Changing a nanobody against a Caldimicrobium Rieske domain-containing protein

The target is a Rieske domain-containing protein from Caldimicrobium: MKRRDFLKFLGFFSIGFFGFLGLQNLAYLSRPAPKKIFLSKSDLEKIKTLYLGEDFILVKKEIGYLSFSRRCPHLGCKLNFDPERELIVCPCHQSKFTLQGKFLEGPAKKDLRKIPSKLKDEGLEVELT

The starting nanobody, numbered sequentially rather than by an antibody scheme: QVQLVESGGGLVQSGDSLRLSCTASGRSSKILVMGWYRQAPGKRRELVADITINGGTNYADSVKGRFTISRDNTKDTVYLQMNSLKPEDTAVYYCNAEWARSPDEYWGKGTQVTVSS

This is the structural model for those sequences.
Amino acid sequence: MKRRDFLKFLGFFSIGFFGFLGLQNLAYLSRPAPKKIFLSKSDLEKIKTLYLGEDFILVKKEIGYLSFSRRCPHLGCKLNFDPERELIVCPCHQSKFTLQGKFLEGPAKKDLRKIPSKLKDEGLEVELT
Amino acid sequence: QVQLVESGGGLVQSGDSLRLSCTASGRSSKILVMGWYRQAPGKRRELVADITINGGTNYADSVKGRFTISRDNTKDTVYLQMNSLKPEDTAVYYCNAEWARSPDEYWGKGTQVTVSS
């Protein structure tokens, strides 16, 4: 290997290494913060059984609330609500879930993913992760 | 009011069998899911097994092949047949039921299972 070719090799390797470190730093700094959705007390008072958010489902309990991902654990389809049966249903492959997020039937074979929520004096905070 | 009444717990030796039962009452809607959870001292309550109204079953890995869950929908009763019991199975076993049209969880008071070596 000629000295010039070796120096060119080291230069390319060094550029790739520092470029990789730069991309890692940019990826770290650009990672999305946890998305927080807030529902005021007046919003919560409108909920009788269940609320379908863009990316979450909120179920009203006797005491407190349950929050779930609105994405079906099978293939990520948006879940809907069957008001006649009061079941959470996936329109893509007809998986069904109870109001507690338990898998009942269909190809999903997994419970709904629970999402953190915190009841505050001014309302409910849901943390989409 | 909702009642979940467990029975069948006790003190047994390693390798023995026990059968737990739990009868649910107090609501007119169907019971969509019935199950058993257990809690050992100093540990979190964990799922042991559950069974849906349609007969679908789910088991914890630690009990697969040794425990069998079943239900009688005419009596609203769930059973847990526990074979080849080990000291690690020692816990309070809680019955759980999920009623249709209710987002709330309902729990029994629990029954103690103790497995001595």
């Amino acid at each position: 290997m000629k000295r010039r070719d070796f120096l060119k090799f080291l230069g390319f390797f060094s550029i790739g290494f520092f470029g990789f470190l730069g991309l890692q730093n940019l990826a770290y700094l650009s990672r999305p913060a946890p998305k927080k959705i807030f529902l005021s007390k007046s919003d919560l008072e409108k909920i009788k059984t269940l609320y379908l958010g863009e990316d979450f489902i909120l179920v009203k309990k006797e005491i407190g609330y349950l929050s779930f991902s609105r994405r079906c654990p099978h293939l990520g389809c948006k879940l809907n609500f069957d008001p006649e049966r009061e079941l959470i249903v996936c329109p893509c492959h007809q998986s069904k879930f109870t109001l507690q997020g338990k898998f009942l039937e269909g190809p999903a074979k997994k419970d709904l993913r629970k999402i953190p929520s915190k009841l505050k004096d001014e309302g409910l905070e849901v943390e989409l992760t | 009011q909702v009642q979940l009444v467990e029975s069948g717990g006790g003190l047994v030796q390693s390798g023995d069998s026990l059968r737990l039962s739990c009868t649910a009452s107090g609501r007119s809607s169907k019971i969509l899911v019935m199950g058993w959870y257990r809690q050992a001292p100093g540990k979190r309550r964990e799922l042991v097994a559950d069974i849906t109204i349609n007969g679908g079953t789910n088991y914890a890995d630690s009990v697969k092949g040794r425990f069998t869950i079943s239900r009688d929908n005419t009596k609203d009763t769930v059973y847990l047949q526990m074979n080849s019991l080990k000291p690690e199975d020692t816990a309070v076993y809680y019955c759980n039921a999920e009623w249709a049209r209710s987002p709330d969880e309902y729990w029994g008071k629990g029954t103690q299972v103790t497995v001595s070596s």

All structures and binding effects here are predicted by computation, not measured.

1. N54S+R101H+D104W gives a large predicted loss against the starting design, our first baseline. There, binder N54 hydrogen-bonds to target E105, R101 forms a salt bridge with target E86, and D104 bonds to the backbone of target E62. The mutant cannot be placed reliably, perhaps because these polar anchors are all disturbed together.

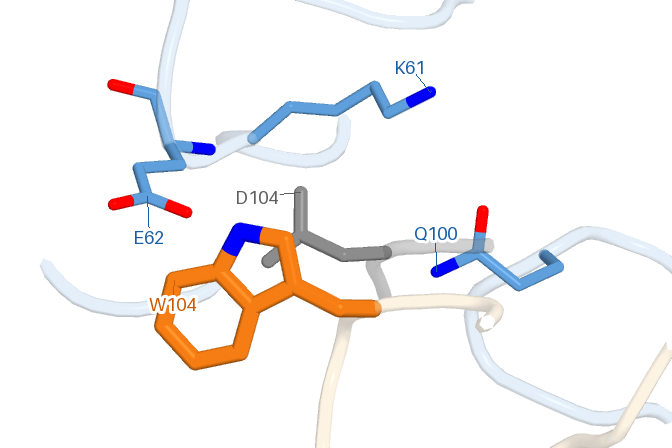
D104W near target K61, E62 and Q100, with the old side chain gray, the new one orange and target residues blue. Only one of the repeated predictions is pictured each time, with dashes for its possible hydrogen bonds; a bond that most other predictions lack is treated as absent in the text.

2. L32I+E98D+E105D scores far below the baseline. Binder L32 in CDR1 rests against target T98, E98 in CDR3 hydrogen-bonds to that same threonine, and E105 grazes target Q100. These changes look conservative, yet no dependable complex emerges, and the cause cannot be singled out.

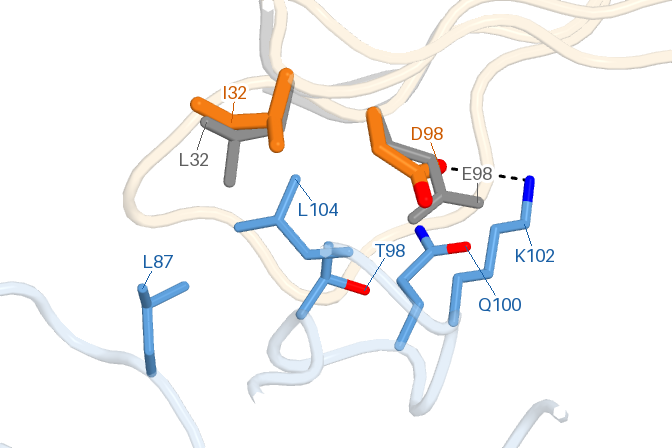
E98D and L32I near target T98, Q100, K102 and L104.

3. For R101L+S102R+P103G in CDR3, the predicted effect is strongly negative. Leucine still touches target E86 but cannot form the salt bridge, and R102 only brushes that glutamate. Glycine trades proline's packing against target V59, K61 and L99 for backbone hydrogen bonds. Binder E98 gains contacts while D104 loses its hydrogen bonds, suggesting a costly rearrangement of the loop.

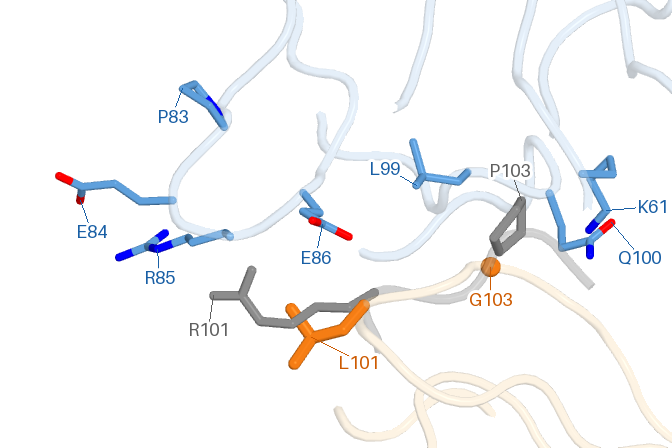
P103G and R101L near target K61, E84, E86 and L99.

4. P103Y+D104R is expected to reduce affinity sharply. Arginine might seem a better neighbor for target E62 than aspartate, but the mutant finds no convincing binding mode. The rigid aromatic ring may not fit proline's site, or the aspartate's hydrogen bond may outweigh its charge repulsion.

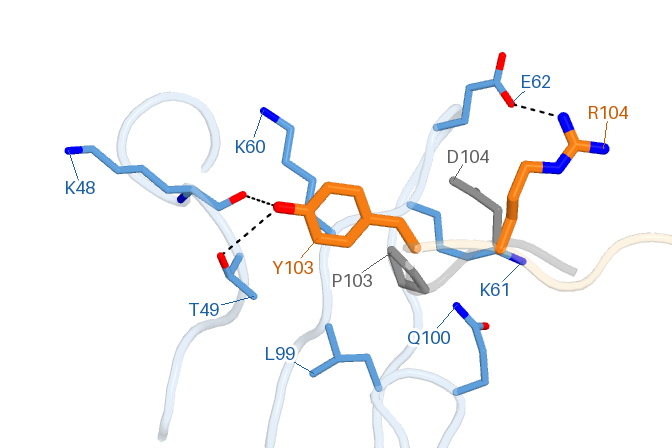
P103Y and D104R near target K61, E62, L99 and Q100.

5. L32Y+D50P+E98Q brings a large predicted loss, with no trustworthy placement. Proline removes the salt bridge from binder D50 in CDR2 to target K102, and glutamine neutralizes another acid beside that lysine. Tyrosine also adds bulk near target T98, so several explanations remain open.

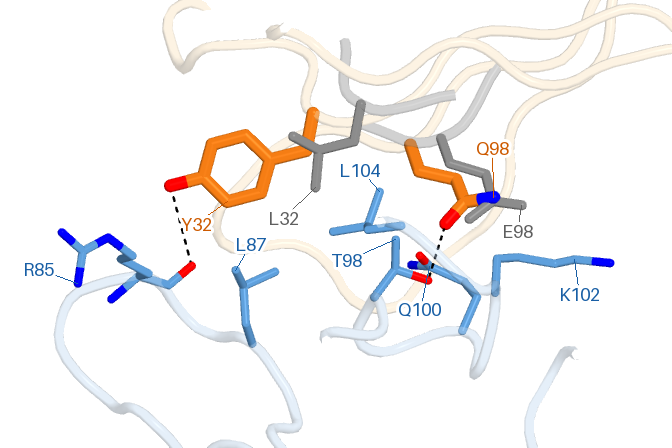
L32Y and E98Q near target T98, Q100 and K102.

6. V33E+T52H+E105D also scores far below the baseline. Binder V33 lightly touches target T98 and K102, while T52 lies against target L104. Without a reliable model, I can only suggest that a new charge and a bulky ring suit these spots poorly.

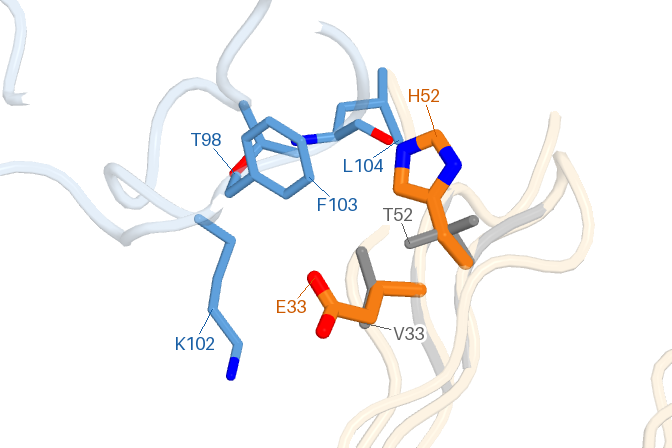
T52H and V33E, overlaid on the earlier pose, near target T98, K102 and L104.

7. With V33I+E105D, predicted binding is essentially unchanged. Isoleucine sits more snugly against target T98 and K102, and D105 against target Q100. However, binder P103 loses target V59 and D104 loses its backbone bond to target Q100, possibly canceling any benefit. The starting design remains the baseline.

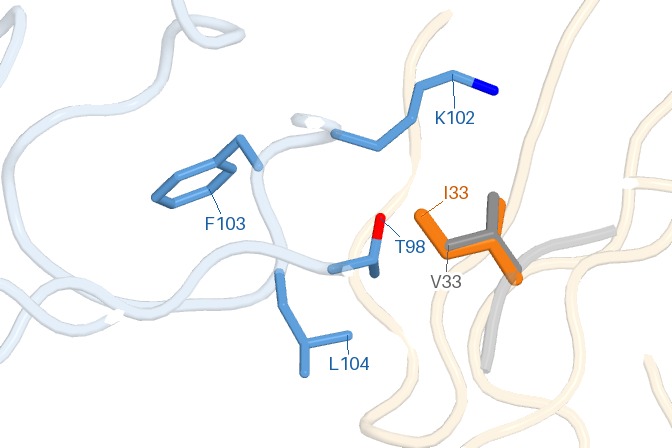
V33I near target T98, K102, F103 and L104.

8. The predicted effect of L32D+S102W is strongly negative. Aspartate puts a charge where leucine meets target T98, and tryptophan replaces a serine that just skims target L99 and Q100. Either could explain why the mutant has no well-defined position on the target.

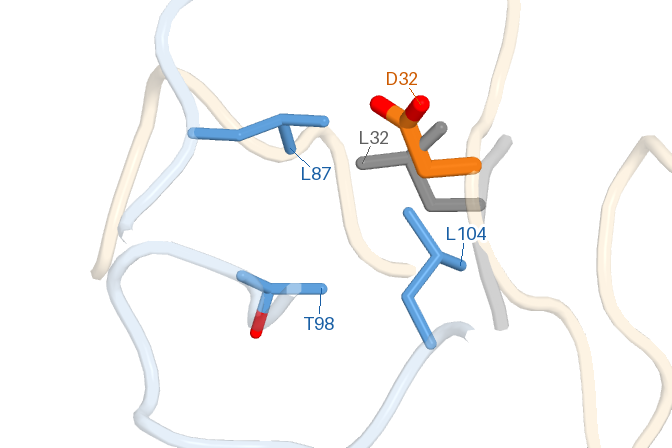
L32D near target L87, T98 and L104.

9. R101K yields a predicted gain and becomes the baseline. Lysine keeps the hydrogen bond to the backbone of target E84, still lies against E86, and adds packing with target R85. The salt bridge disappears, as do two contacts made by binder P103 and D104. Fit along this target loop may therefore matter more than the ion pair.

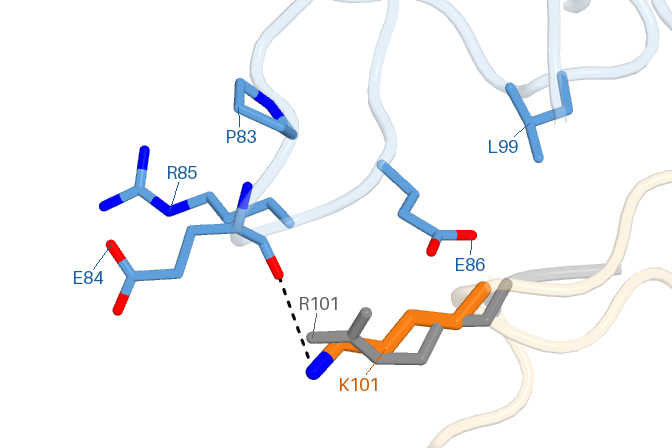
R101K near target E84, R85 and E86.

10. S102R+D104G scores far below the new baseline. R102 gains a backbone hydrogen bond to target E86, but glycine gives up the bond and packing with target E62. Binder P103 also loses contacts with target K61 and Q100. Relieving the repulsion between two acids apparently does not compensate for a loosened loop.

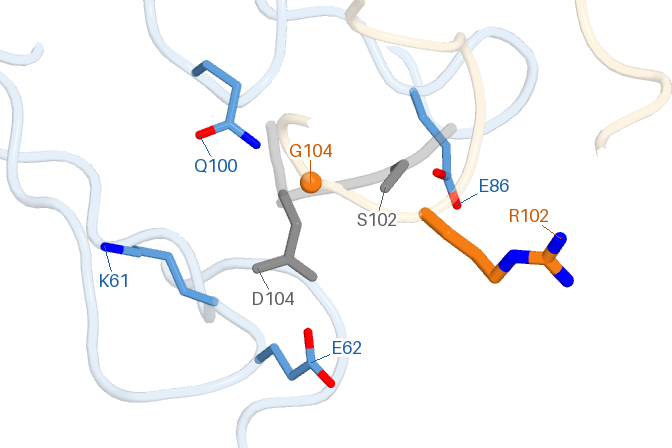
D104G and S102R near target K61, E62, E86 and Q100.

11. S102D makes no real predicted difference and is not kept. Serine and aspartate both merely graze target L99, so a small side chain here probably contributes little.

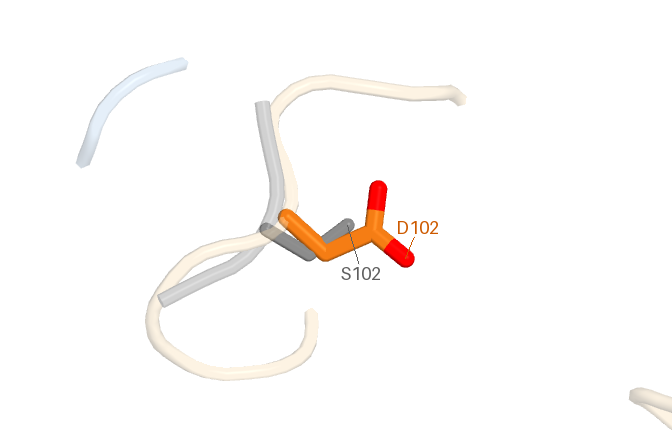
S102D, with no target residue close enough to draw.

12. L32E+P103G is expected to weaken binding greatly. In the baseline, binder L32 meets target T98 and L104, and P103 nestles against target K60, K61 and L99. The mutant cannot be modeled with confidence, plausibly because both nonpolar contacts are disrupted.

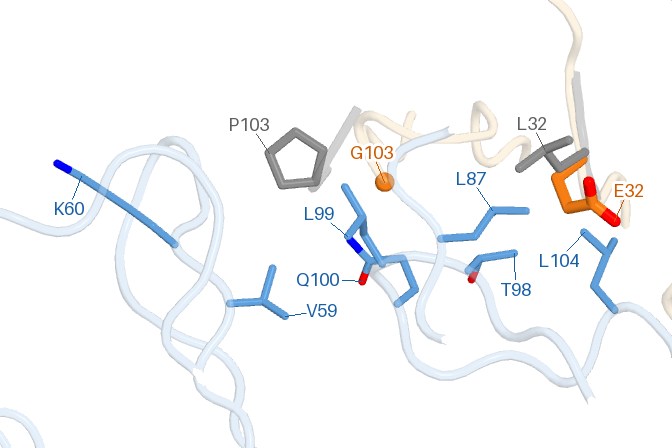
P103G and L32E, overlaid on the earlier pose, near target K60, T98, L99 and L104.

13. P103I alone produces a large predicted loss. Isoleucine retains contact with target K61 and the backbone bond to Q100, but loses target K60 and L99. Hydrophobicity is evidently not enough, and branching next to the backbone may fit badly here.

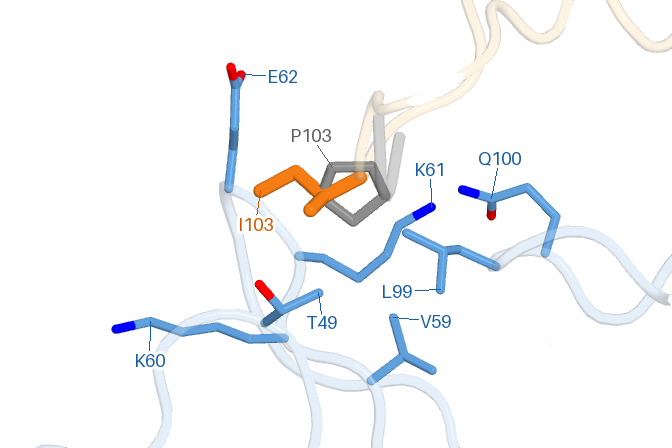
P103I near target K60, K61, L99 and Q100.

14. For I53T+K101L, the predicted effect is strongly negative, and the binding mode becomes uncertain. Binder I53 has no steady target contact, whereas leucine cannot reproduce lysine's side-chain hydrogen bonding near target E84. That makes K101L the likelier cause, though I53T could alter CDR2's shape.

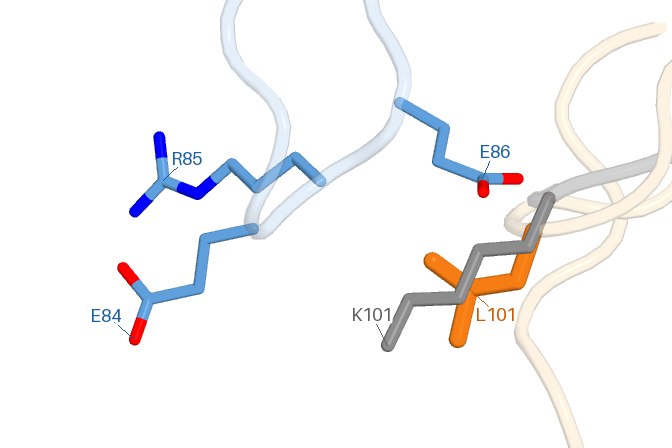
K101L near target E84, R85 and E86.

15. N96Y+P103R+D104E scores above the baseline, and all three changes carry forward. Arginine reaches target T49, V59 and L99, bonds to the backbone of K60, and uses its own backbone to bond with K61 and Q100. Its length and polar tip may supply what isoleucine lacks. E104 preserves aspartate's contacts with target E62, and Y96 brushes target Q100 where asparagine had no steady partner. The credit cannot be divided.

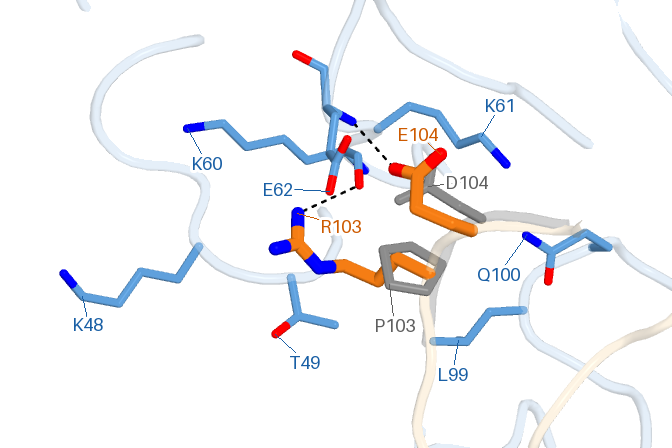
P103R and D104E near target T49, K60, K61, E62 and Q100.

16. E98D+E105D is expected to enhance affinity and becomes the baseline. D98 still hydrogen-bonds to target T98, and both shortened acids still touch target Q100, so the contacts do not explain the gain. The same pair appears in mutant 2, which casts suspicion on L32I there, although the surrounding CDR3 now differs.

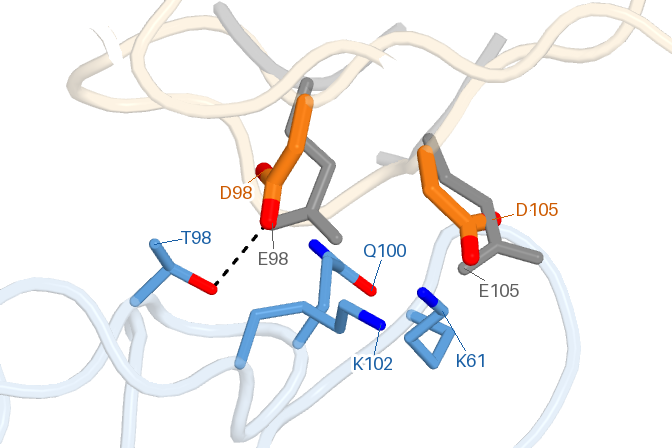
E98D and E105D near target T98, Q100 and K102.

17. T52M+D98F+K101N falls far below the baseline in the predictions and has no credible docked position. Phenylalanine cannot hydrogen-bond to target T98, asparagine may be too short to reach target E84, and methionine may crowd target L104.

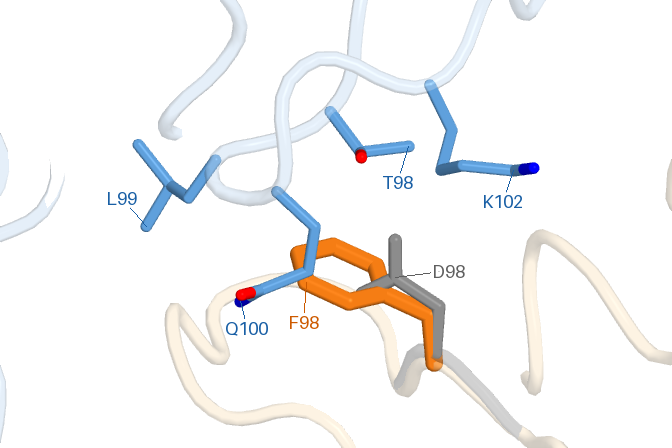
D98F, overlaid on the earlier pose, near target T98, Q100 and K102.

18. T52I+Y96S gives a large predicted loss. Isoleucine still touches target L104, but serine loses the packing that the baseline's tyrosine makes with target K102. Binder N54 loses its bond to target E105, and D98 lets go of target T98. New contacts from binder R103 apparently cannot offset these losses, and either change could be responsible.

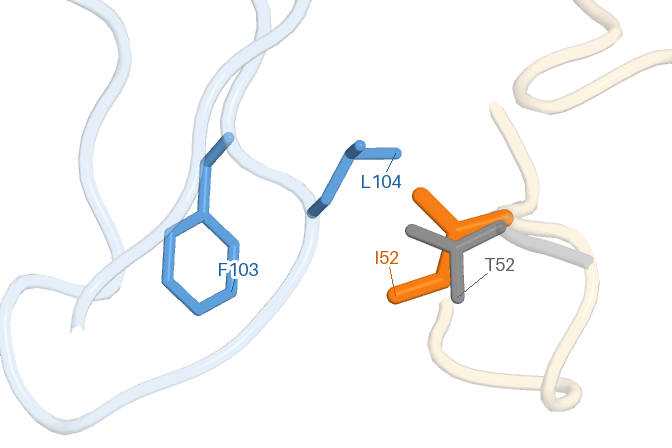
T52I near target F103 and L104.

The best design is mutant 16, which carries N96Y+E98D+R101K+P103R+D104E+E105D. It scores far above the start, with a confidently predicted interface: QVQLVESGGGLVQSGDSLRLSCTASGRSSKILVMGWYRQAPGKRRELVADITINGGTNYADSVKGRFTISRDNTKDTVYLQMNSLKPEDTAVYYCYADWAKSREDYWGKGTQVTVSS

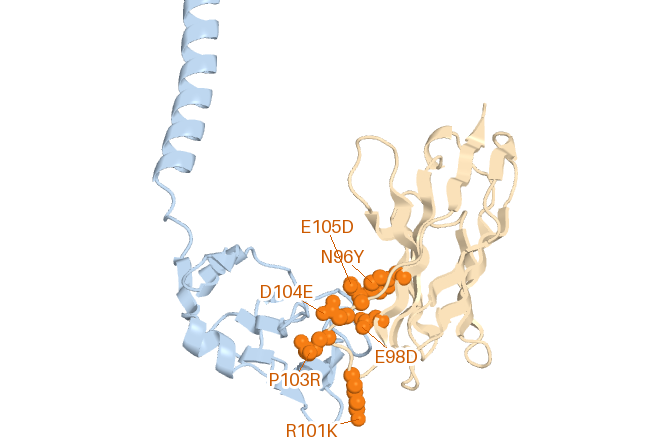
The final complex, with the target pale blue, the binder pale orange and side chains that differ from the start as orange spheres.

So what does this target want? Along target T98 to E105, the predictions favor binder L32 and T52 against L104, a short acid at binder 98 bonding to T98, and N54 bonding to E105. Target K102 is held by a salt bridge from binder D50, a hydrogen bond from framework Y37, and packing from V33 and Y96.

In the rest of CDR3, they favor lysine at 101 for target E84 to E86, arginine at 103 for the target backbone around K60 and K61, and an acid at 104 despite nearby target E62. A small residue suits binder 102, and aspartate at 105 rests against target Q100.

The predictions argue against isoleucine at binder 103. More tentatively, because these changes only come in combinations, avoid replacing L32 or T52, putting bulk at 102, using glycine or tyrosine at 103, or removing the charges at 50, 98, 101 and 104.